Minibinder variants against a Bacteroides fragilis nuclease

The target is the putative pre-16S rRNA nuclease from Bacteroides fragilis.

Target sequence: MSRIVAIDYGRKRTGIAVSDTMQIIANGLTTVPTHELLDFITNYVKQESVERIIIGLPKQMNNEVSENMKNIEPFVRSLKKRLPDMPVEYVDERFTSVLAHRTMLEAGLKKKDRQNKALVDEISATIILQSYLETKRL

Starting minibinder: SPKLRIIKRVLRQMYTAMREYRANYPQSDQDKEVLAKIIRLLRKAGKARTEEELKKLLEDVIETIEGARGLTPRFGVMLKILRNKAKQLVEILN

Predicted complex (target, then binder):
Amino acid sequence: MSRIVAIDYGRKRTGIAVSDTMQIIANGLTTVPTHELLDFITNYVKQESVERIIIGLPKQMNNEVSENMKNIEPFVRSLKKRLPDMPVEYVDERFTSVLAHRTMLEAGLKKKDRQNKALVDEISATIILQSYLETKRL
Amino acid sequence: SPKLRIIKRVLRQMYTAMREYRANYPQSDQDKEVLAKIIRLLRKAGKARTEEELKKLLEDVIETIEGARGLTPRFGVMLKILRNKAKQLVEILN
Repeated sequence: MSRIVAIDYGRKRTGIAVSDTMQIIANGLTTVPTHELLDFITNYVKQESVERIIIGLPKQMNNEVSENMKNIEPFVRSLKKRLPDMPVEYVDERFTSVLAHRTMLEAGLKKKDRQNKALVDEISATIILQSYLETKRL
Repeated sequence: SPKLRIIKRVLRQMYTAMREYRANYPQSDQDKEVLAKIIRLLRKAGKARTEEELKKLLEDVIETIEGARGLTPRFGVMLKILRNKAKQLVEILN
């Protein structure tokens, strides 16, 4: 059994979540400066058994691919060079921010926590991953 | 029963996931207390012999999560996810 890693790519900060080895529960792992993301992921995969990396596509209210995609594509190319055998999959994350906010409120997070950008990015990655795990479940 | 077998398989996965959380993430004292109780309940649920017993133990997990206060944000979000899964299993038993 292996983990799934989810990346919520941002221009400055990137949220990261990982599953348990049974792929049933997503947990926030951390938020990193985006320029450190490639090294962080490659080191993580060396230390943990990871089956797949998923990356949320940037959200657009009009369903148009955002300017952030220009930054994501070079990252993915570099990631595949470093980890050529690692499956990398894009997932649609439209409306994930609404679900992330609802999840934070239902979990009892205070206003100060919801204003913590690094925490919100980590939780956003968690919601992306949990949604993926639910659609993959048989 | 078939329902009992399917749900117990999911419970074993939930149990394993909670133990992995315990091993891999920082925890406050309150997080540790709640997590230990959840792990104990999930272990008992894995040993349940009837659907009624299993449902009661799942409801105890849900109550434990809903009653918890002062949790760290990461743990709180993870428990919300766990509660939703426990509620899905209870619905299967209804």

All structures and outcomes here are computed predictions, and no binding has been measured.

The first candidate carries R74F in helix 4. The binder's Arg74 forms a salt bridge with target Glu122 and hydrogen bonds to the backbone of target Gly28 and Leu29. The mutation is predicted to be severely damaging, so the starting sequence remains the working design. No reliable complex emerges, probably because phenylalanine supplies neither the charge nor the hydrogen bond donors.

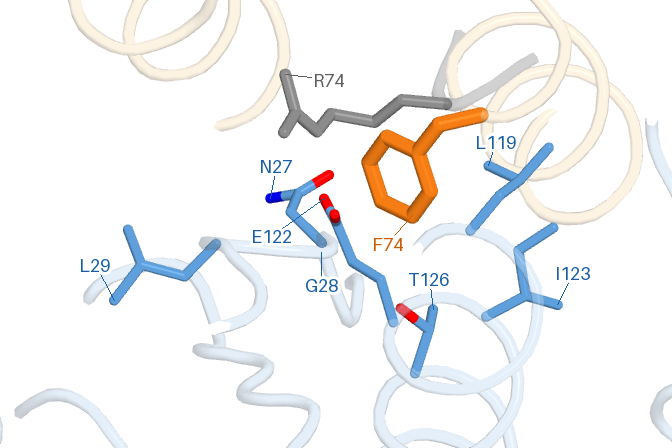
R74F is shown with the old side chain gray, the new one orange, and target residues including Gly28, Leu29 and Glu122 blue. Each close-up shows one of several predicted models, with close polar atoms joined by dashes; a bond that most other predictions lack is treated as absent in the text.

K85V replaces a helix 4 lysine that lies against target Ile24 and Ile25 and pairs with Glu134, close to the target's like-charged Arg137. This is a far poorer predicted binder, with no dependable placement. Losing the lysine's reach and salt bridge seems to outweigh any relief from repulsion.

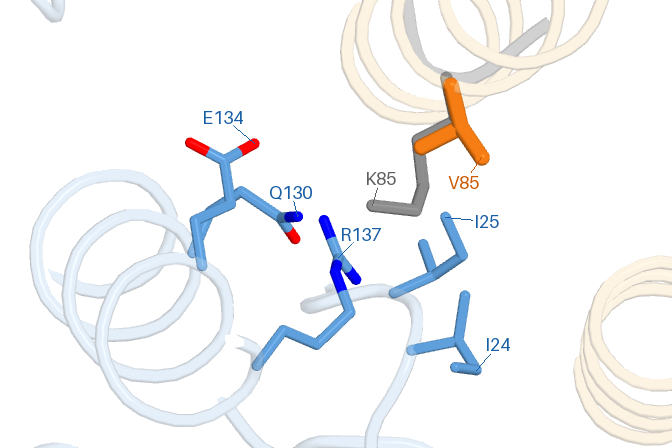
K85V is shown with target Ile24, Ile25, Glu134 and Arg137.

Q13W and A17W come together in helix 1, where Gln13 touches target Met22 and Ile24, and Ala17 touches target Asp20 and Ile25. The pair is predicted to be very damaging, and the binder's position becomes uncertain. Two bulky rings may crowd this face, though neither is tested alone.

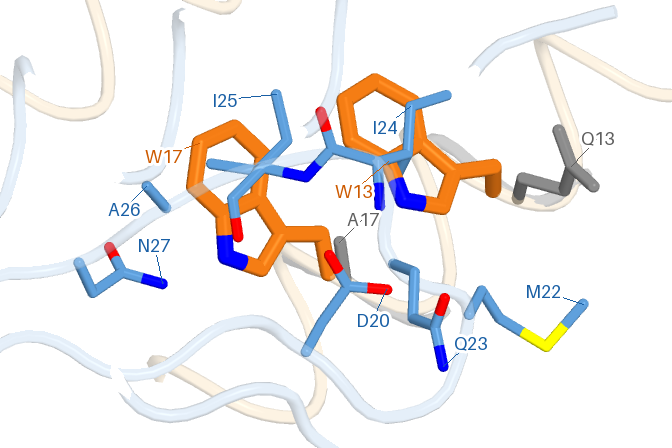
Q13W and A17W are laid onto the earlier design's pose, beside target Asp20, Met22, Ile24 and Ile25.

The next candidate combines T16N and K85M. Binder Thr16 rests on target Met22, while Lys85 holds the salt bridge to target Glu134. Predicted binding is much poorer, without a well-defined complex. Methionine is long but uncharged, which again suggests that the charge matters, although T16N may share the blame.

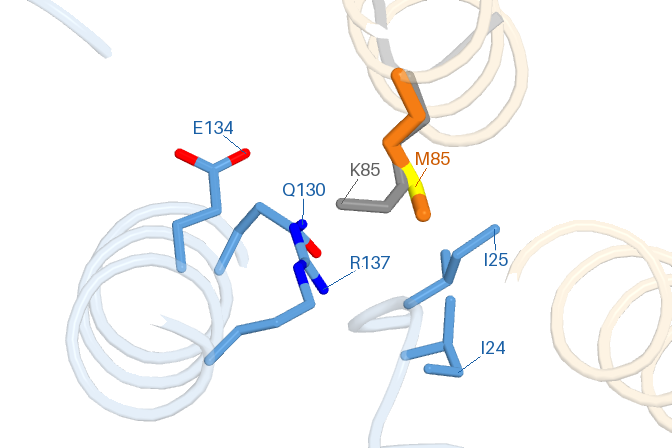
K85M is shown with target Ile24, Ile25 and Glu134.

R74Y returns to the arginine that links target Glu122 with the Gly28 and Leu29 backbone. It is predicted to be highly damaging. The binder finds no convincing position, so a hydroxyl on the ring apparently cannot stand in for a charged group with several donors.

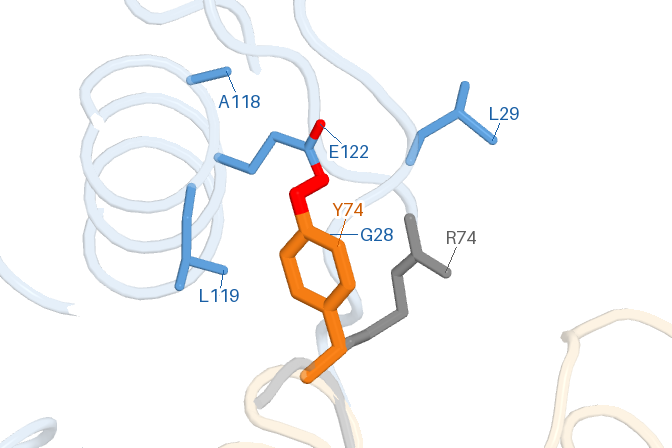
R74Y is shown with target Gly28, Leu29 and Glu122.

E20S shortens Glu20 in the binder's helix 1. This glutamate pairs with target Arg3, lies against target Asp20 and Thr21, and hydrogen bonds to that threonine's side chain and backbone. The candidate is a much poorer predicted binder. Serine only grazes Arg3, and likely lacks the length and charge to sustain the network.

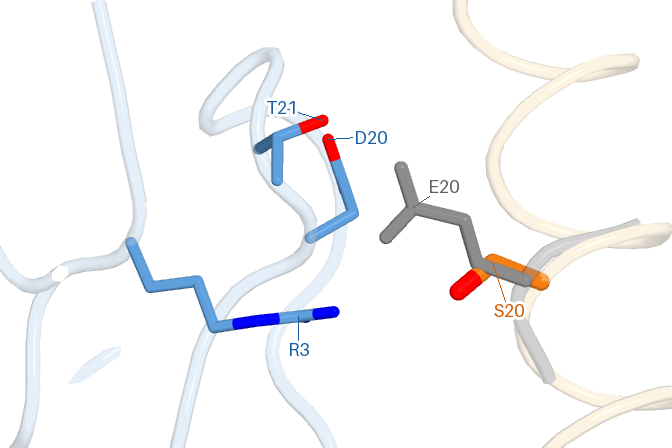
E20S is shown with target Arg3, Asp20 and Thr21.

E20L exchanges the same glutamate, the partner of target Arg3 and Thr21, for leucine. The predicted damage is again large, and no trustworthy arrangement results. A hydrocarbon side chain presumably leaves this polar patch unsatisfied.

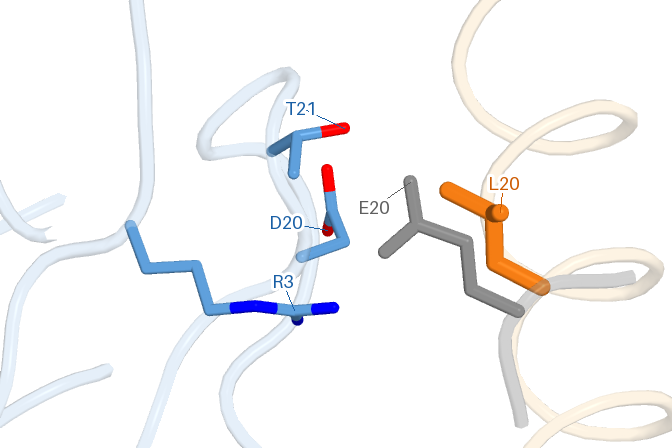
E20L is shown with target Arg3, Asp20 and Thr21.

L82F enlarges a helix 4 leucine that just brushes target Ile25. The result is a poorer predicted binder. Phenylalanine makes fuller contact with Ile25, so the contacts do not explain the decline.

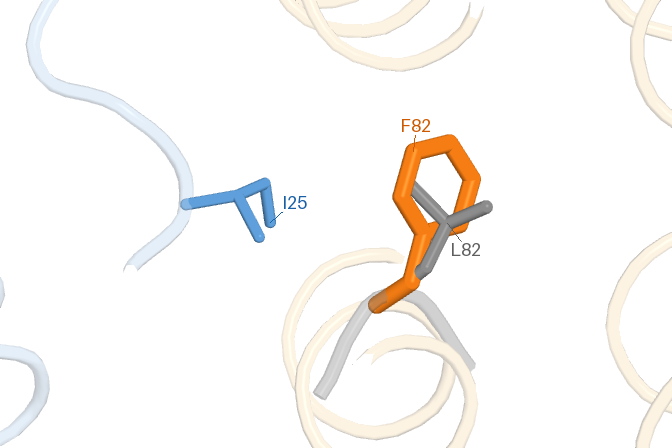
L82F is shown with target Ile25.

I81L alters the neighboring binder residue, which sits against target Ile25 and Gln130. The mutation is predicted to be advantageous and enters the working design. Leu81 keeps only the Gln130 contact; elsewhere, binder Ala17 loses target Ile25, and binder Lys80 loses its salt bridge to target Glu106. These losses do not account for a gain, but leucine's greater preference for helices might.

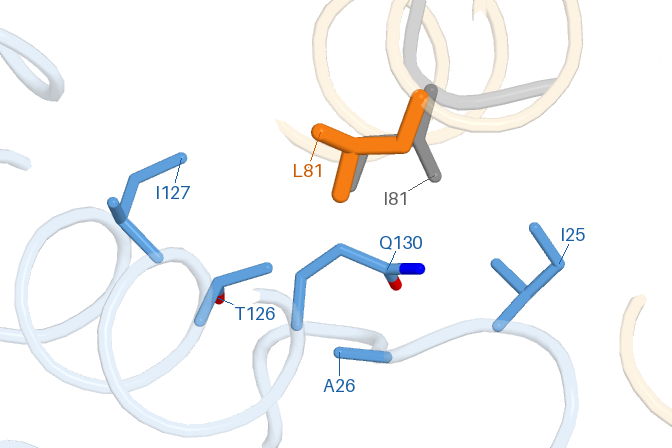
I81L is shown with target Ile25, Ile127 and Gln130.

Q13K and M14G change adjacent helix 1 residues: Gln13 contacts target Met22 and Ile24, and Met14 skims Ile24. Together they are predicted to be damaging and are set aside. Both positions keep their contacts, and binder Lys80 regains its bridge to target Glu106. The cost may instead lie in glycine's tendency to loosen a helix.

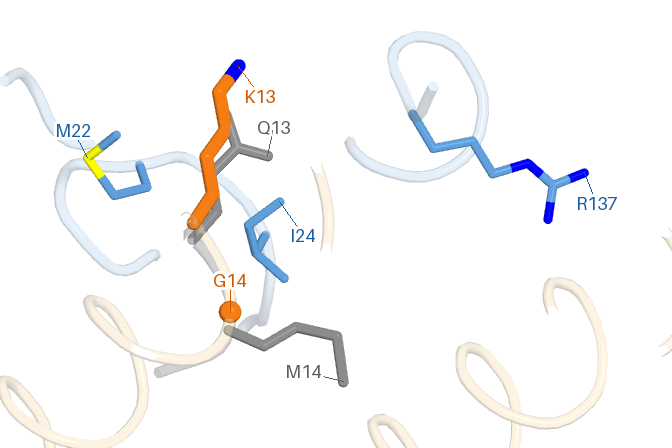
Q13K and M14G are shown with target Met22, Ile24 and Arg137.

L81Q puts a polar side chain where the binder's leucine meets target Gln130. This candidate is a poorer predicted binder than the working design. Gln81 adds contacts with target Ile25 and Ala26, including a hydrogen bond to the Ala26 backbone. Binder Lys80 recovers its bridge to target Glu106, but Lys85 loses its own to target Glu134. That loss, or the cost of burying an amide, may outweigh the additions.

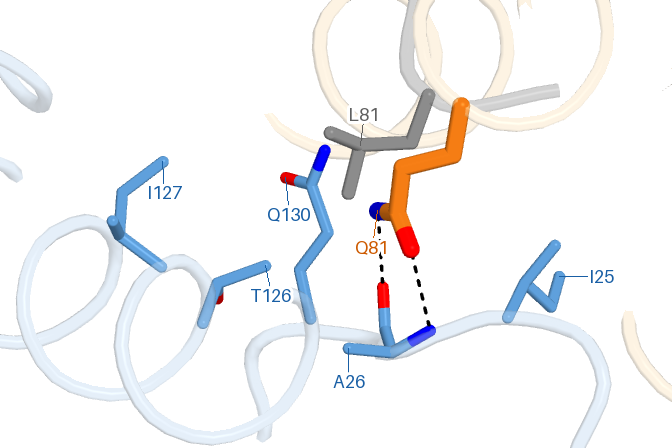
L81Q is shown with target Ile25, Ala26 and Gln130.

E20Q with R74L removes the binder charges that pair with target Arg3 and Glu122. The combination is predicted to be damaging. Gln20 retains the hydrogen bonds to target Thr21, Leu74 leans on target Leu119 and Glu122, and binder Met18 picks up target Ile25. These contacts may cushion the loss of both salt bridges and the arginine's hydrogen bonds, but the two mutations' effects cannot be separated.

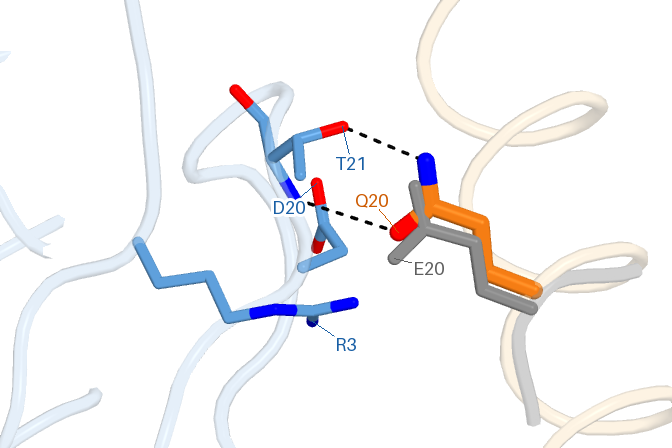
E20Q is shown with target Arg3, Asp20 and Thr21.

Y25Q replaces a binder loop tyrosine resting on target Asn27. It is predicted to be tolerated, with about the same outcome, and the working design keeps Tyr25. Glutamine makes only glancing contact with target Asn27 and Gly28, suggesting that the ring contributes little.

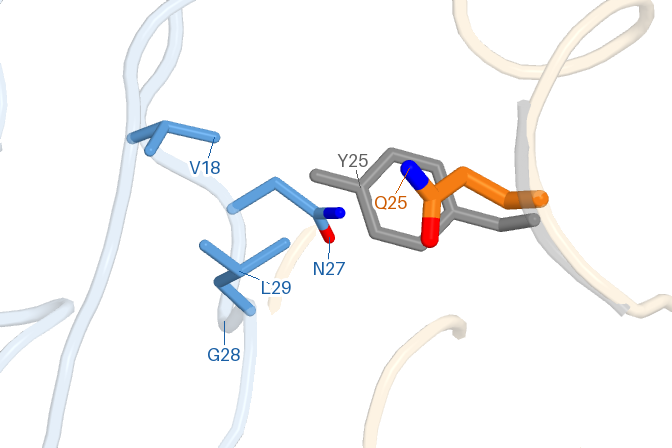
Y25Q is shown with target Asn27 and Gly28.

Y21N and V77Y involve both contacting helices, with Tyr21 against target Asn27 and Val77 against target Ile123. A far poorer predicted binder results, and its docking is unresolved. Lost aromatic packing at position 21, crowding at position 77, or both could be responsible.

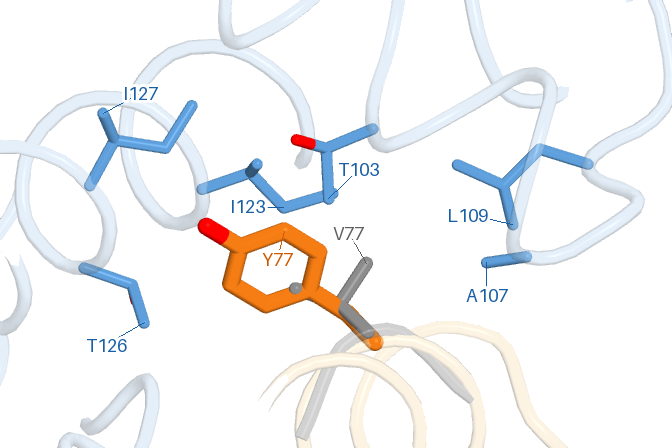
V77Y is shown with target Leu109, Ile123 and Ile127.

Q13K now appears alone, at the glutamine touching target Met22 and Ile24. It gives a better predicted binder and joins I81L in the working design. Lys13 touches the same two residues, so the contacts leave the gain unexplained. The comparison does point to M14G as the harmful member of the earlier pair.

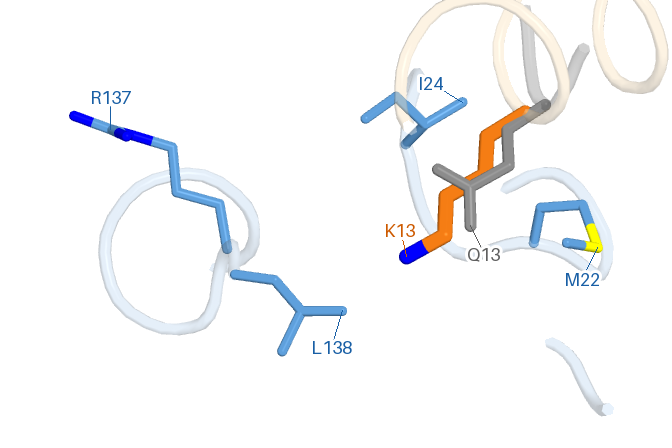
Q13K is shown with target Met22, Ile24 and Leu138.

K13L is paired with R83K. Binder Lys13 lies along target Met22 and Ile24, and Arg83 in helix 4 forms a salt bridge with target Glu106. These mutations are predicted to be damaging. Leu13 preserves the packing, whereas Lys83 has no lasting partner; binder Lys80 takes up Glu106, and Val77 gains target Leu109. Either mutation could carry the cost.

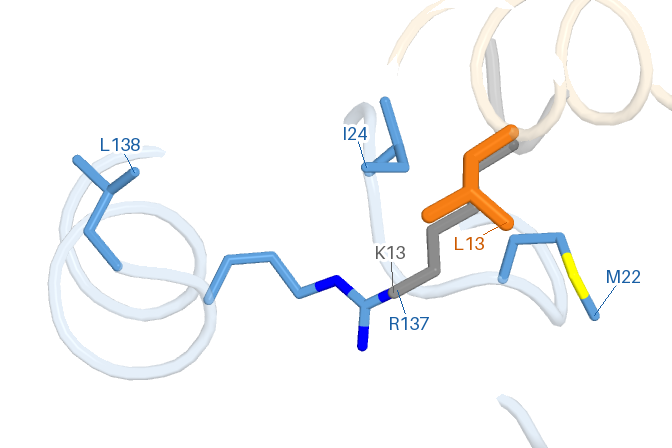
K13L is shown with target Met22, Ile24 and Leu138.

R74P places proline where the binder's arginine engages target Gly28, Leu29 and Glu122. Predicted binding is far poorer. Pro74 touches only target Leu119, and the missing polar bonds are the likely cause, as with the other replacements here.

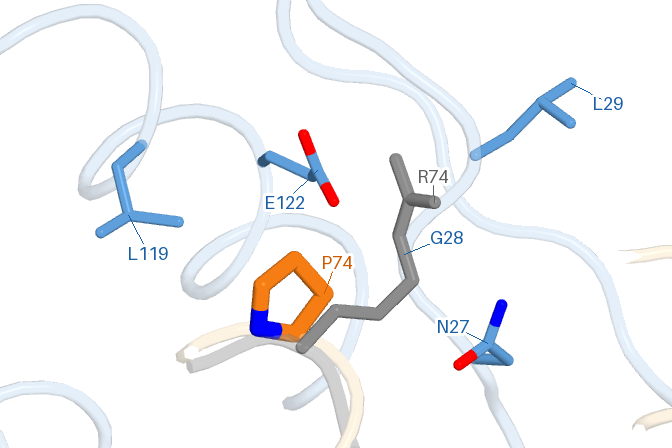
R74P is shown with target Gly28, Leu29, Leu119 and Glu122.

E20D trims one carbon from the glutamate bonded to target Arg3 and Thr21. The mutation is predicted to be tolerated, but brings no clear gain and is not kept. The aspartate holds the Arg3 salt bridge and the contact with target Asp20 while giving up Thr21. Charge therefore seems more important here than the hydrogen bonds.

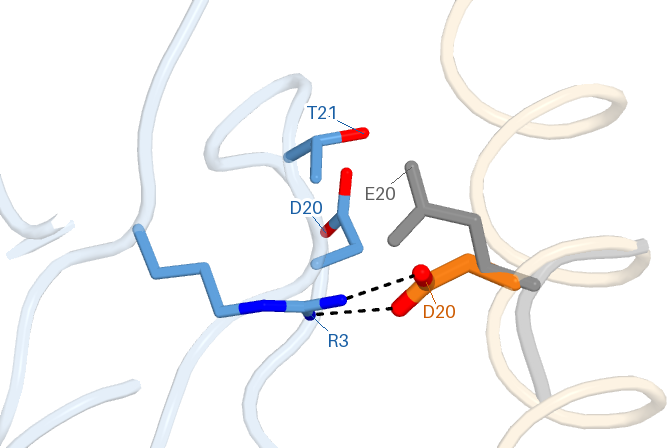
E20D is shown with target Arg3, Asp20 and Thr21.

L11A accompanies K80V. Leu11 in helix 1 has no consistent contact with the target, and Lys80 in helix 4 touches target Glu106 and Ala107. The pair is predicted to be advantageous, and both are carried forward. Ala11 stays out of the interface, while Val80 keeps both contacts and adds target Thr103. A compact nonpolar side chain may suit this target helix, but neither mutation can be credited alone.

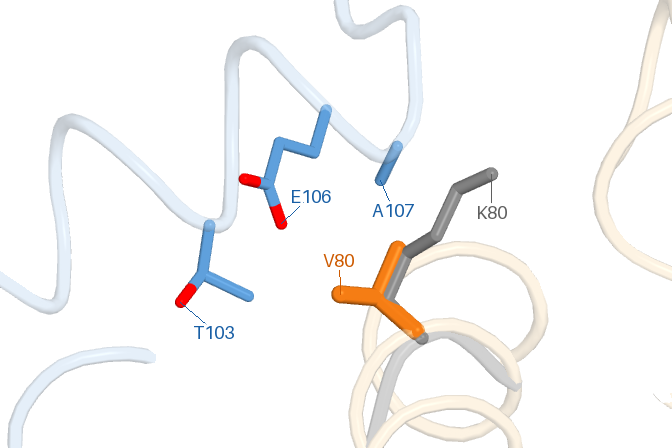
K80V is shown with target Thr103, Glu106 and Ala107.

The best design overall carries L11A, Q13K, K80V and I81L. It is a far better predicted binder than the start, with a confidently modelled interface.

Final sequence: SPKLRIIKRVARKMYTAMREYRANYPQSDQDKEVLAKIIRLLRKAGKARTEEELKKLLEDVIETIEGARGLTPRFGVMLVLLRNKAKQLVEILN

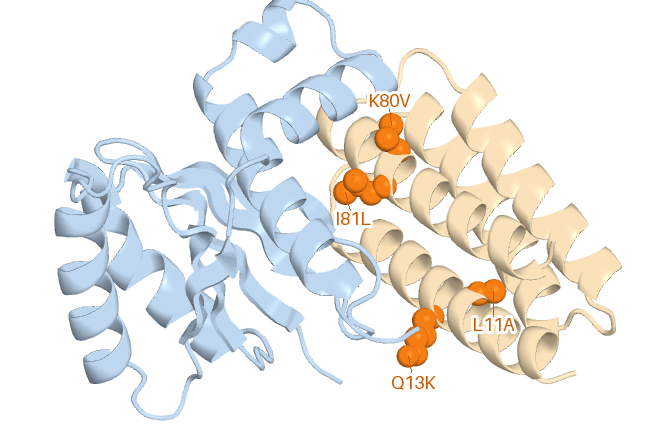
The whole final complex is shown with the target pale blue, the binder pale orange, and side chains that differ from the start as orange spheres.

Against this target, the predictions favor three charged anchors on the binder: arginine at 74 for target Glu122 and the Gly28 and Leu29 backbone, glutamate or aspartate at 20 for target Arg3, and lysine at 85 for target Glu134. Around them, they favor lysine at 13 against target Met22 and Ile24, and leucine at 81 against target Gln130. Valine at 77 and 80, alanine at 11, tyrosine at 21 and arginine at 83 have support only from paired mutations, while loop position 25 accepts tyrosine or glutamine. The predictions argue against neutralizing an anchor, and against glycine at 14, glutamine at 81 or phenylalanine at 82. Less certainly, they also disfavor large aromatic rings at 13, 17 and 77.